Mutating a nanobody against a PASTA domain-containing protein

The target was a PASTA domain-containing protein from Natrialbaceae, possibly a single domain of it: MAIPGYDSSNVAEYTLEQVGARVAVVAGVVPDAFGLEKSGDEGPVDALGDPVELQAVDDLKAVEAVEITLVYDPSRLPPGASPTDVAVAVDTDKGWEPLESTVDLEETTVTALLNDRPPGSTVVAGYDDRDDESDETSA

The starting nanobody, numbered sequentially along the chain, was: QVQLVESGGGLVQAGGSLRLSCAASGIHIVFSIMAWYRQDPGKQRALVARITNLGGTDYDDSVKGRFTISRDNAKNTVHLQMNSLKPEDTAVYYCNADDEIDDREYWGQGTQVTVSS

This is the structural model for those sequences.
Amino acid sequence: MAIPGYDSSNVAEYTLEQVGARVAVVAGVVPDAFGLEKSGDEGPVDALGDPVELQAVDDLKAVEAVEITLVYDPSRLPPGASPTDVAVAVDTDKGWEPLESTVDLEETTVTALLNDRPPGSTVVAGYDDRDDESDETSA
Amino acid sequence: QVQLVESGGGLVQAGGSLRLSCAASGIHIVFSIMAWYRQDPGKQRALVARITNLGGTDYDDSVKGRFTISRDNAKNTVHLQMNSLKPEDTAVYYCNADDEIDDREYWGQGTQVTVSS
Repeated sequence: MAIPGYDSSNVAEYTLEQVGARVAVVAGVVPDAFGLEKSGDEGPVDALGDPVELQAVDDLKAVEAVEITLVYDPSRLPPGASPTDVAVAVDTDKGWEPLESTVDLEETTVTALLNDRPPGSTVVAGYDDRDDESDETSA
Repeated sequence: QVQLVESGGGLVQAGGSLRLSCAASGIHIVFSIMAWYRQDPGKQRALVARITNLGGTDYDDSVKGRFTISRDNAKNTVHLQMNSLKPEDTAVYYCNADDEIDDREYWGQGTQVTVSS
């Protein structure tokens, strides 16, 4: 028995396959212009993939979730880096900032789940060795 | 592994109230349409209440005004507040998640609600 009244999905999904990016959005308003593009900007020097631009991200309204999944290139990890230090990073007014992220080592993806709009519109897979309180990096 | 765990069932007198809870793990329910179904012996499960990702609700006509479905995405839980219970509400109640990311349905093990006259 079905209950009529549900006629659409509330999850908007976007894929940019050329860079392995996926985004899922739950929001009261997702503008028609929202989407993913390969960014024309350079990423940080330690990027593990191409930056992705989230078009019209500021026009999302009543956001419940934004989930960002990016493929990363494990061959770009420097020697001694832990694969679990991979994070989704977002380009903000204060520079690139890592988001709390989950790594899938088998798929070589990194995922951030936000409960609000991202604090910037350009994202990239990067790594963050700041979890290590040692002050030494190996050459 | 996705798991839905119901709680809050039991025996209650007619006119009473129960609050069912469903705790999810292995998925983020913000990406799911959540529902409660009931099952009578020998019958297929029947939809009781459904709540969308953004909080839109639908109810079976027999429970409108008495039952309220709600979700707490931060705690990854969904609830069914059951008021003004009748003996006809006696059934096993199941939590259901229809996850829109992986396109799969998930079911709990069920919780018995028994309403005595």

All structures and changes in binding were computational predictions, not laboratory measurements.

The first variant, p.Glu100Leu in the nanobody's CDR3 loop, was predicted to diminish binding greatly. Glu100 had hydrogen-bonded to target Ser9 and rested against Ser9 and Val11. Leucine's side chain cannot form that bond, which may be why no reliable binding pose emerged.

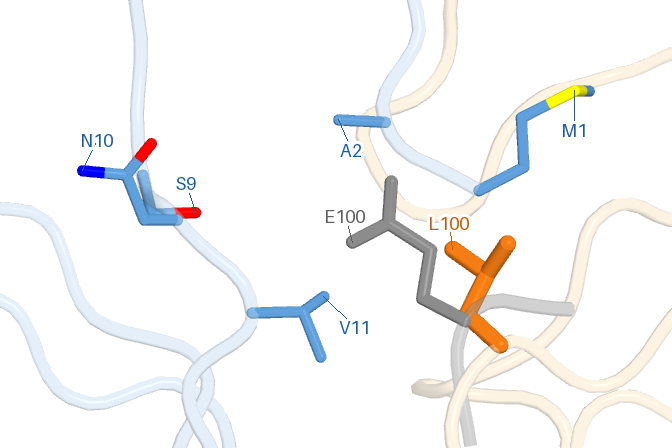
The p.Glu100Leu site, with the old side chain gray, the new one orange, and target Ser9, Asn10 and Val11 among the residues in blue. The close-ups each come from a single predicted structure, whose polar contacts are dashed; some don't hold up in repeat predictions, and the text doesn't count them.

Predicted binding was also far weaker with p.Phe31Arg + p.Leu54Asp. Phe31 in CDR1 had covered a largely nonpolar target patch including Val11, Ala24, Val26 and Leu113, while Leu54 in CDR2 met target Asn10, Val26 and Ala27. The variant could not be placed confidently, plausibly because charges suit these surfaces poorly.

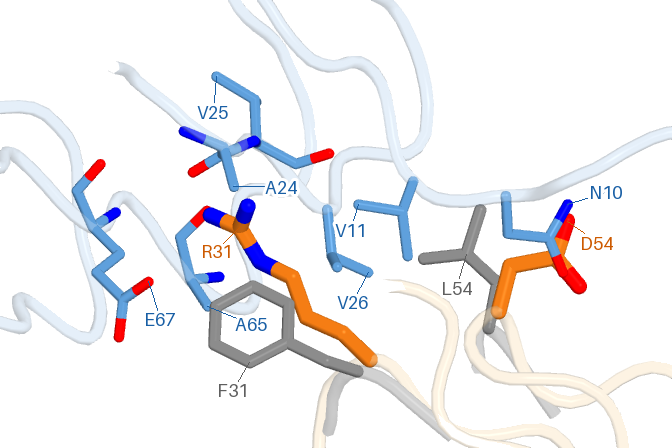
The p.Phe31Arg + p.Leu54Asp sites with target Asn10, Val11, Ala24 and Val26.

The CDR2 pair p.Leu54His + p.Asp58Met was predicted to be strongly deleterious. It made position 54 more polar and removed the charge of Asp58, which had lain against target Ile3 and Tyr6. No dependable pose resulted, and the two effects could not be separated.

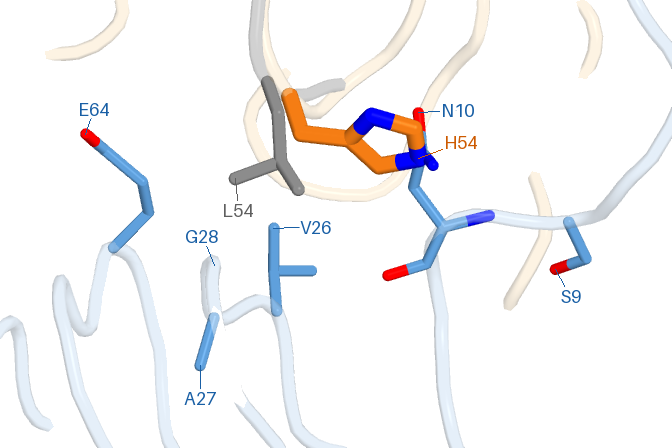
The p.Leu54His site with target Asn10, Val26 and Ala27.

With p.Leu54Ile, predicted binding fell sharply. The nanobody shifted, residue 54 kept no stable contact, and binder Asp58 left target Ile3. Isoleucine branches closer to the backbone than leucine, a shape this version of the loop may have accommodated poorly.

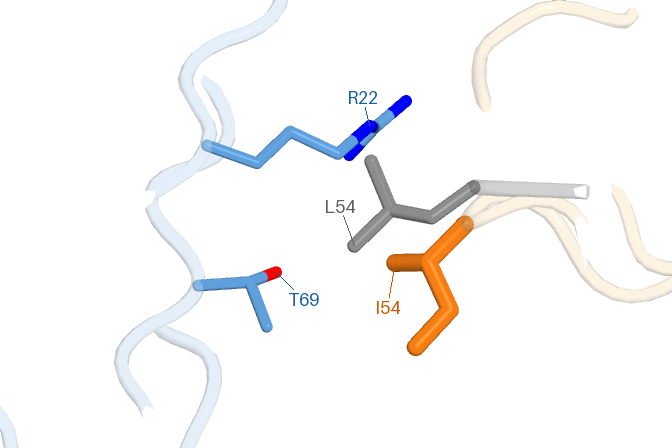
The p.Leu54Ile site with target Arg22 and Thr69.

The CDR2 variant p.Asn53Asp + p.Tyr59Leu had much weaker predicted binding. Asn53 had only grazed target Asn10, Val11 and Val26. In the variant's different pose, Asp53 lay near target Glu67, suggesting charge repulsion. Residue 59 had no lasting contact in either form, although an indirect effect remained possible.

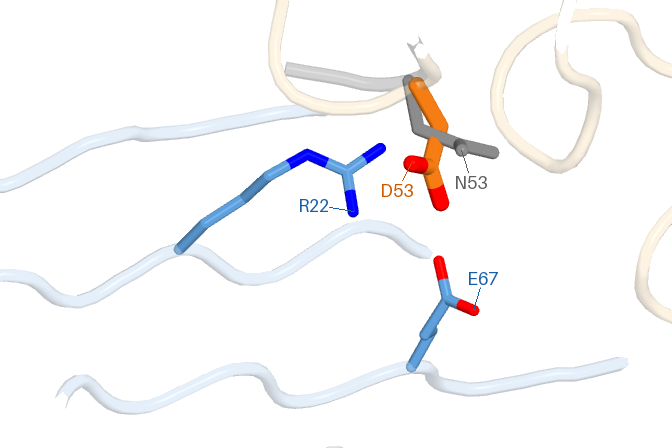
The p.Asn53Asp site with target Arg22 and Glu67.

In CDR3, p.Ile101Phe was predicted to diminish binding severely. Ile101 had lightly brushed target Val11, Glu13 and Ala24. The ring may have been too bulky for this arrangement, but no trustworthy pose was available to show it.

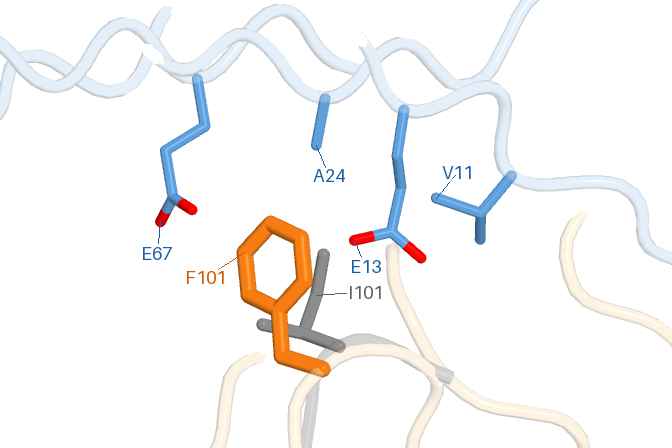
The p.Ile101Phe site with target Val11, Glu13 and Ala24.

The mutation p.Leu54Phe made predicted binding far weaker. The nanobody docked differently, with Phe54 against target Arg22 and Thr69 instead of Asn10, Val26 and Ala27. Hydrophobicity alone was apparently insufficient to hold the original site.

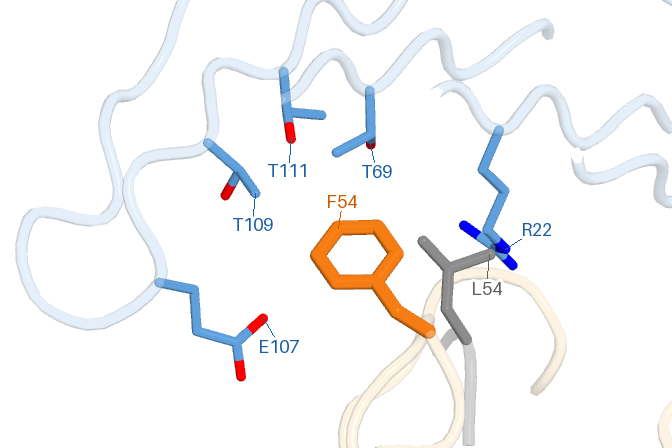
The p.Leu54Phe site with target Arg22 and Thr69.

Removing the side chain with p.Leu54Gly was likewise predicted to be highly deleterious. Glycine offered nothing to replace leucine's packing and probably loosened the loop, and the complex had no well-defined pose. The starting sequence remained the baseline.

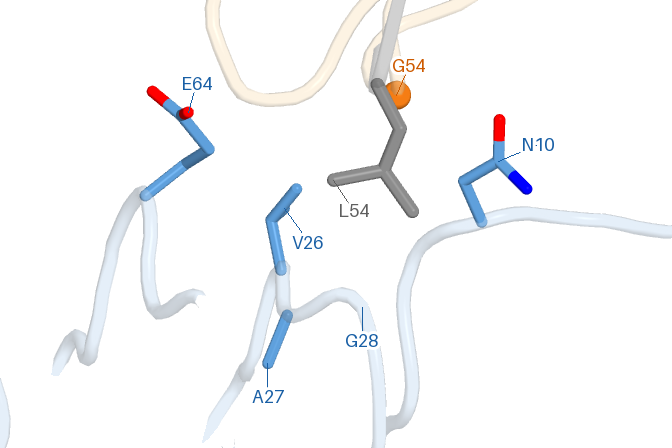
The p.Leu54Gly site with target Asn10, Val26 and Ala27.

At the start of CDR2, p.Arg50Pro was predicted to boost binding. Arg50 had leaned on target Tyr6, whereas Pro50 met Met1 and Ile3 at the target's N terminus. A compact, uncharged ring plausibly suited these hydrophobic residues better than a long, charged chain. This variant became the baseline.

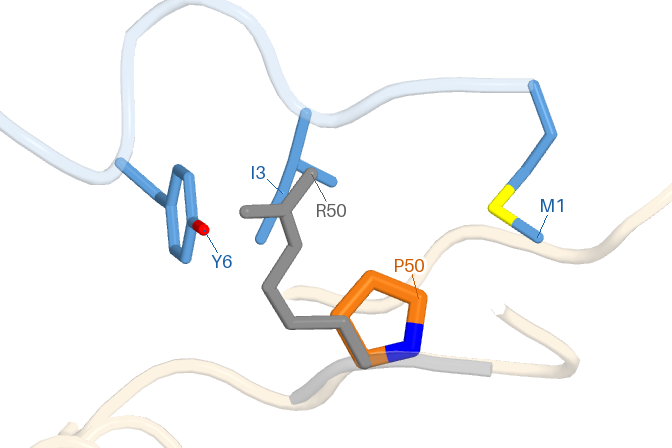
The p.Arg50Pro site with target Met1, Ile3 and Tyr6.

Repeated on this baseline, p.Glu100Leu again gave much weaker predicted binding. Leu100 still touched target Val11 but lost the hydrogen bond to Ser9. The pose shifted, separating binder Phe31 from target Val11 and framework Leu47 from target Met1. New contacts elsewhere did not compensate, suggesting that the glutamate helped position the nanobody.

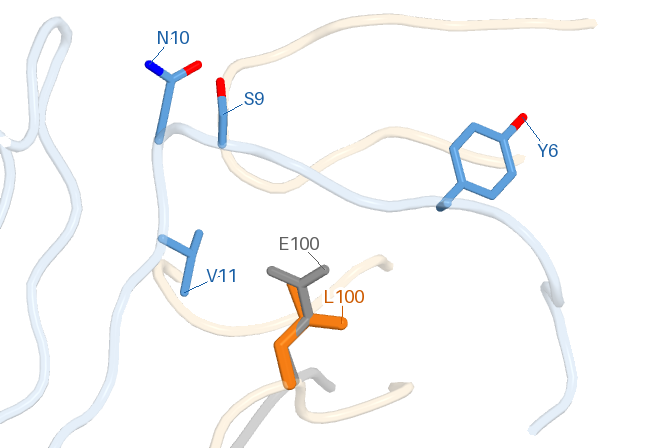
The p.Glu100Leu site with target Tyr6, Ser9 and Val11.

Predicted binding was stronger with p.Thr52Ser + p.Asn53Pro in CDR2, and both mutations were carried forward. Thr52 had touched target Ile3 and hydrogen-bonded to Asn10, which binder Asn53 also contacted. Ser52 instead lay against target Ile3 and Tyr6, and Pro53 against Tyr6, Val11 and Val26. Binder Leu54 and Glu100 also reached Tyr6, the latter with a hydrogen bond, while binder Val30 and Phe31 lost target Val26 and Val11, respectively. Gathering around the tyrosine may explain the gain, but neither mutation could be credited alone.

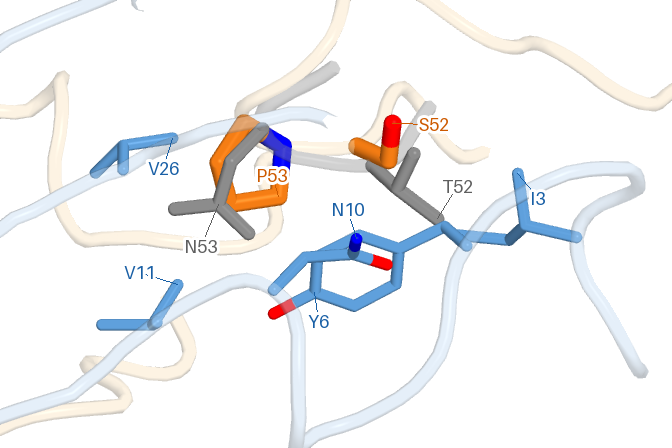
The p.Thr52Ser + p.Asn53Pro sites with target Ile3, Tyr6, Asn10, Val11 and Val26.

The mutation p.Ile101Trp was predicted to be deleterious. Trp101 kept isoleucine's contacts with target Val11 and Glu13 and added Ala24, and binder Asn73 gained a hydrogen bond to target Glu64. However, binder Leu54 parted from target Tyr6, a loss that may have outweighed the additions.

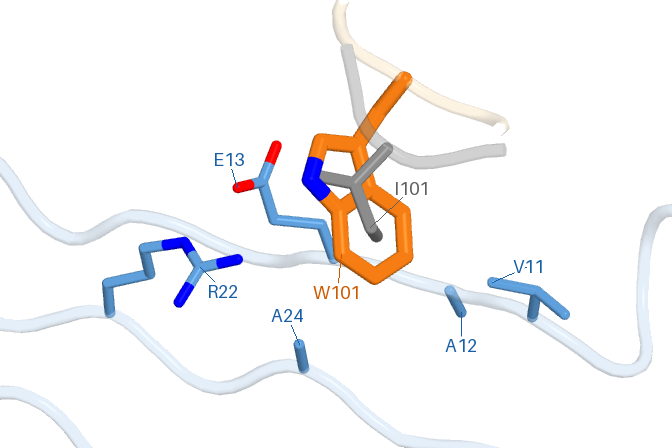
The p.Ile101Trp site with target Val11, Glu13 and Ala24.

The variant p.Pro50Val was predicted to be neutral. Valine met target Met1 and Ile3 just as proline had, suggesting that a compact nonpolar side chain mattered more than proline's backbone constraint. The baseline kept Pro50.

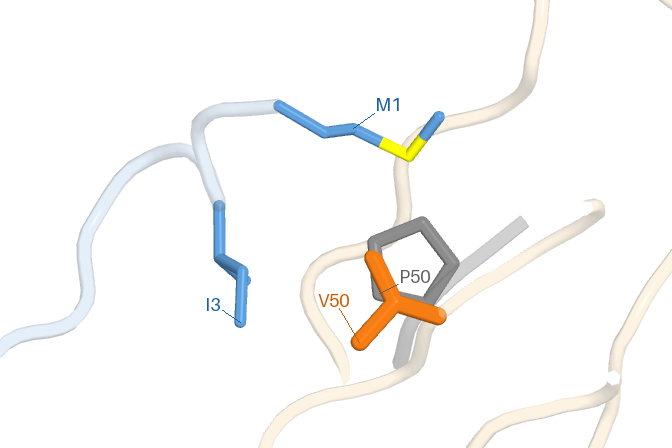
The p.Pro50Val site with target Met1 and Ile3.

Together, p.Val30Ile + p.Ser52Ala were predicted to diminish binding. In CDR1, Val30 had contacted target Glu64 and Ala65, but Ile30 reached only Ala65. Ala52 retained target Ile3 and Tyr6 despite lacking the hydroxyl. Binder Leu54 gained target Glu64 and again lost Tyr6, a possible cause that could have arisen from either mutation.

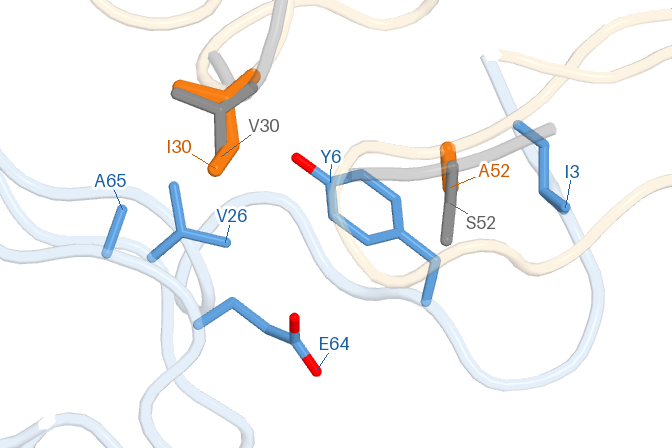
The p.Val30Ile + p.Ser52Ala sites with target Ile3, Tyr6, Glu64 and Ala65.

Predicted binding was far weaker with p.Ile33Tyr in CDR1. Ile33 had touched target Ile3 and Tyr6, whereas Tyr33 kept only Ile3. Binder Ser52 lost target Ile3, and binder Glu100 lost both its packing and its hydrogen bond with Tyr6. The larger ring probably disrupted the cluster around the target's tyrosine.

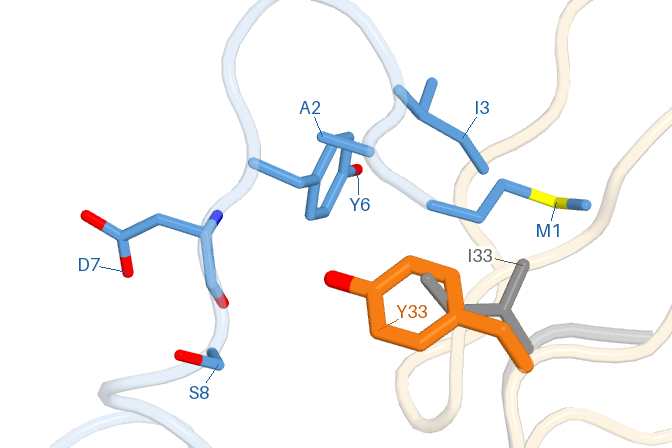
The p.Ile33Tyr site with target Ile3 and Tyr6.

Applied to the current baseline, p.Leu54Ile was predicted to boost binding and was retained. Ile54 kept target Tyr6, Asn10 and Ala27 while giving up Val26 and Gly28. Binder Asp58 gained target Pro4, and binder Glu100 stopped packing against Tyr6 but preserved the hydrogen bond. These contacts did not clearly explain the gain. The contrast with this mutation's earlier result suggested that the changes at positions 50, 52 and 53 had altered which shape fitted.

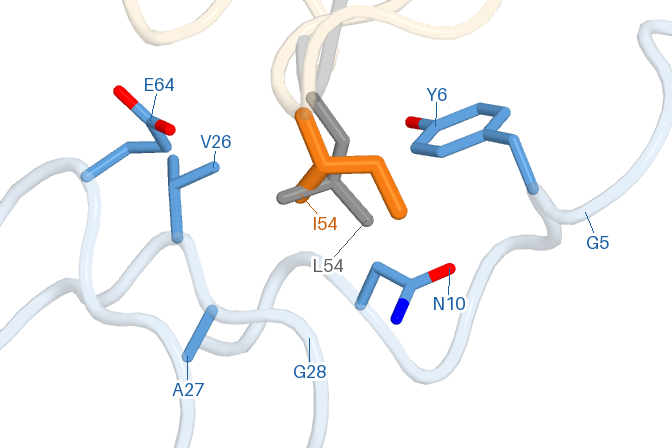
The p.Leu54Ile site with target Tyr6, Asn10, Val26, Ala27 and Gly28.

On that baseline, p.Ile101Phe left predicted binding essentially unchanged. Phe101 added target Ala12 and Ala24 to Val11 and Glu13, but binder Pro53 and Glu100 both lost target Val11. Gains here and elsewhere may have balanced the losses, so a ring that the starting design had not tolerated was now neutral. Ile101 stayed.

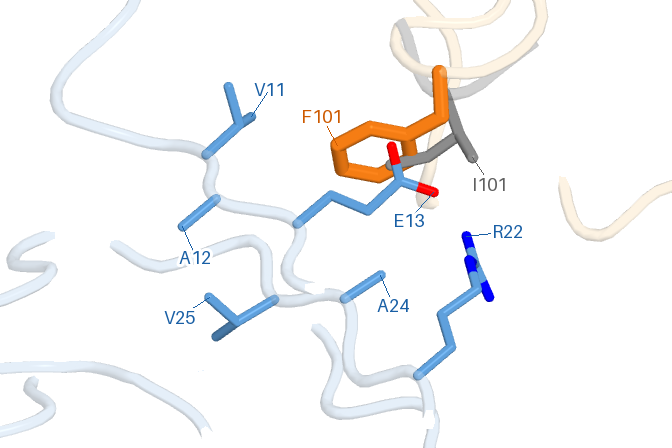
The p.Ile101Phe site with target Val11, Ala12, Glu13 and Ala24.

The best design was p.Arg50Pro + p.Thr52Ser + p.Asn53Pro + p.Leu54Ile, with a confidently modelled interface and far stronger predicted binding than the start: QVQLVESGGGLVQAGGSLRLSCAASGIHIVFSIMAWYRQDPGKQRALVAPISPIGGTDYDDSVKGRFTISRDNAKNTVHLQMNSLKPEDTAVYYCNADDEIDDREYWGQGTQVTVSS

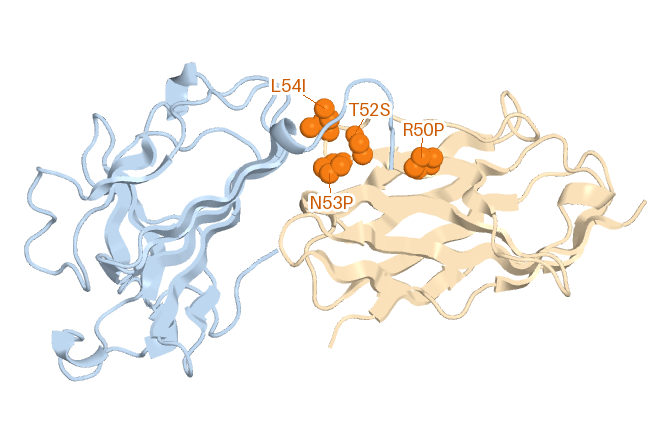
The final complex, with the target pale blue, the nanobody pale orange and the mutated side chains as orange spheres.

Overall, the predictions favored a binder with compact CDR2 side chains against the target's N-terminal loop. Proline or valine at position 50 suited target Met1 and Ile3, while the Ser52 and Pro53 pair joined Ile33 and Ile54 around target Tyr6. Isoleucine was preferred at 54 only in the remodelled loop. On the target's strands, binder Phe31 covered a mostly hydrophobic patch alongside His28 and Val30, although none of these was mutated alone. In CDR3, the predictions favored a hydrogen-bonding glutamate at 100, with isoleucine sufficient at 101.

They disfavored leucine at 100, tyrosine at 33 and tryptophan at 101. In the starting design, they also disfavored glycine or phenylalanine at 54 and the combinations that introduced charge at 31, 53 or 54. Larger aromatic side chains sometimes added contacts, but none improved predicted binding.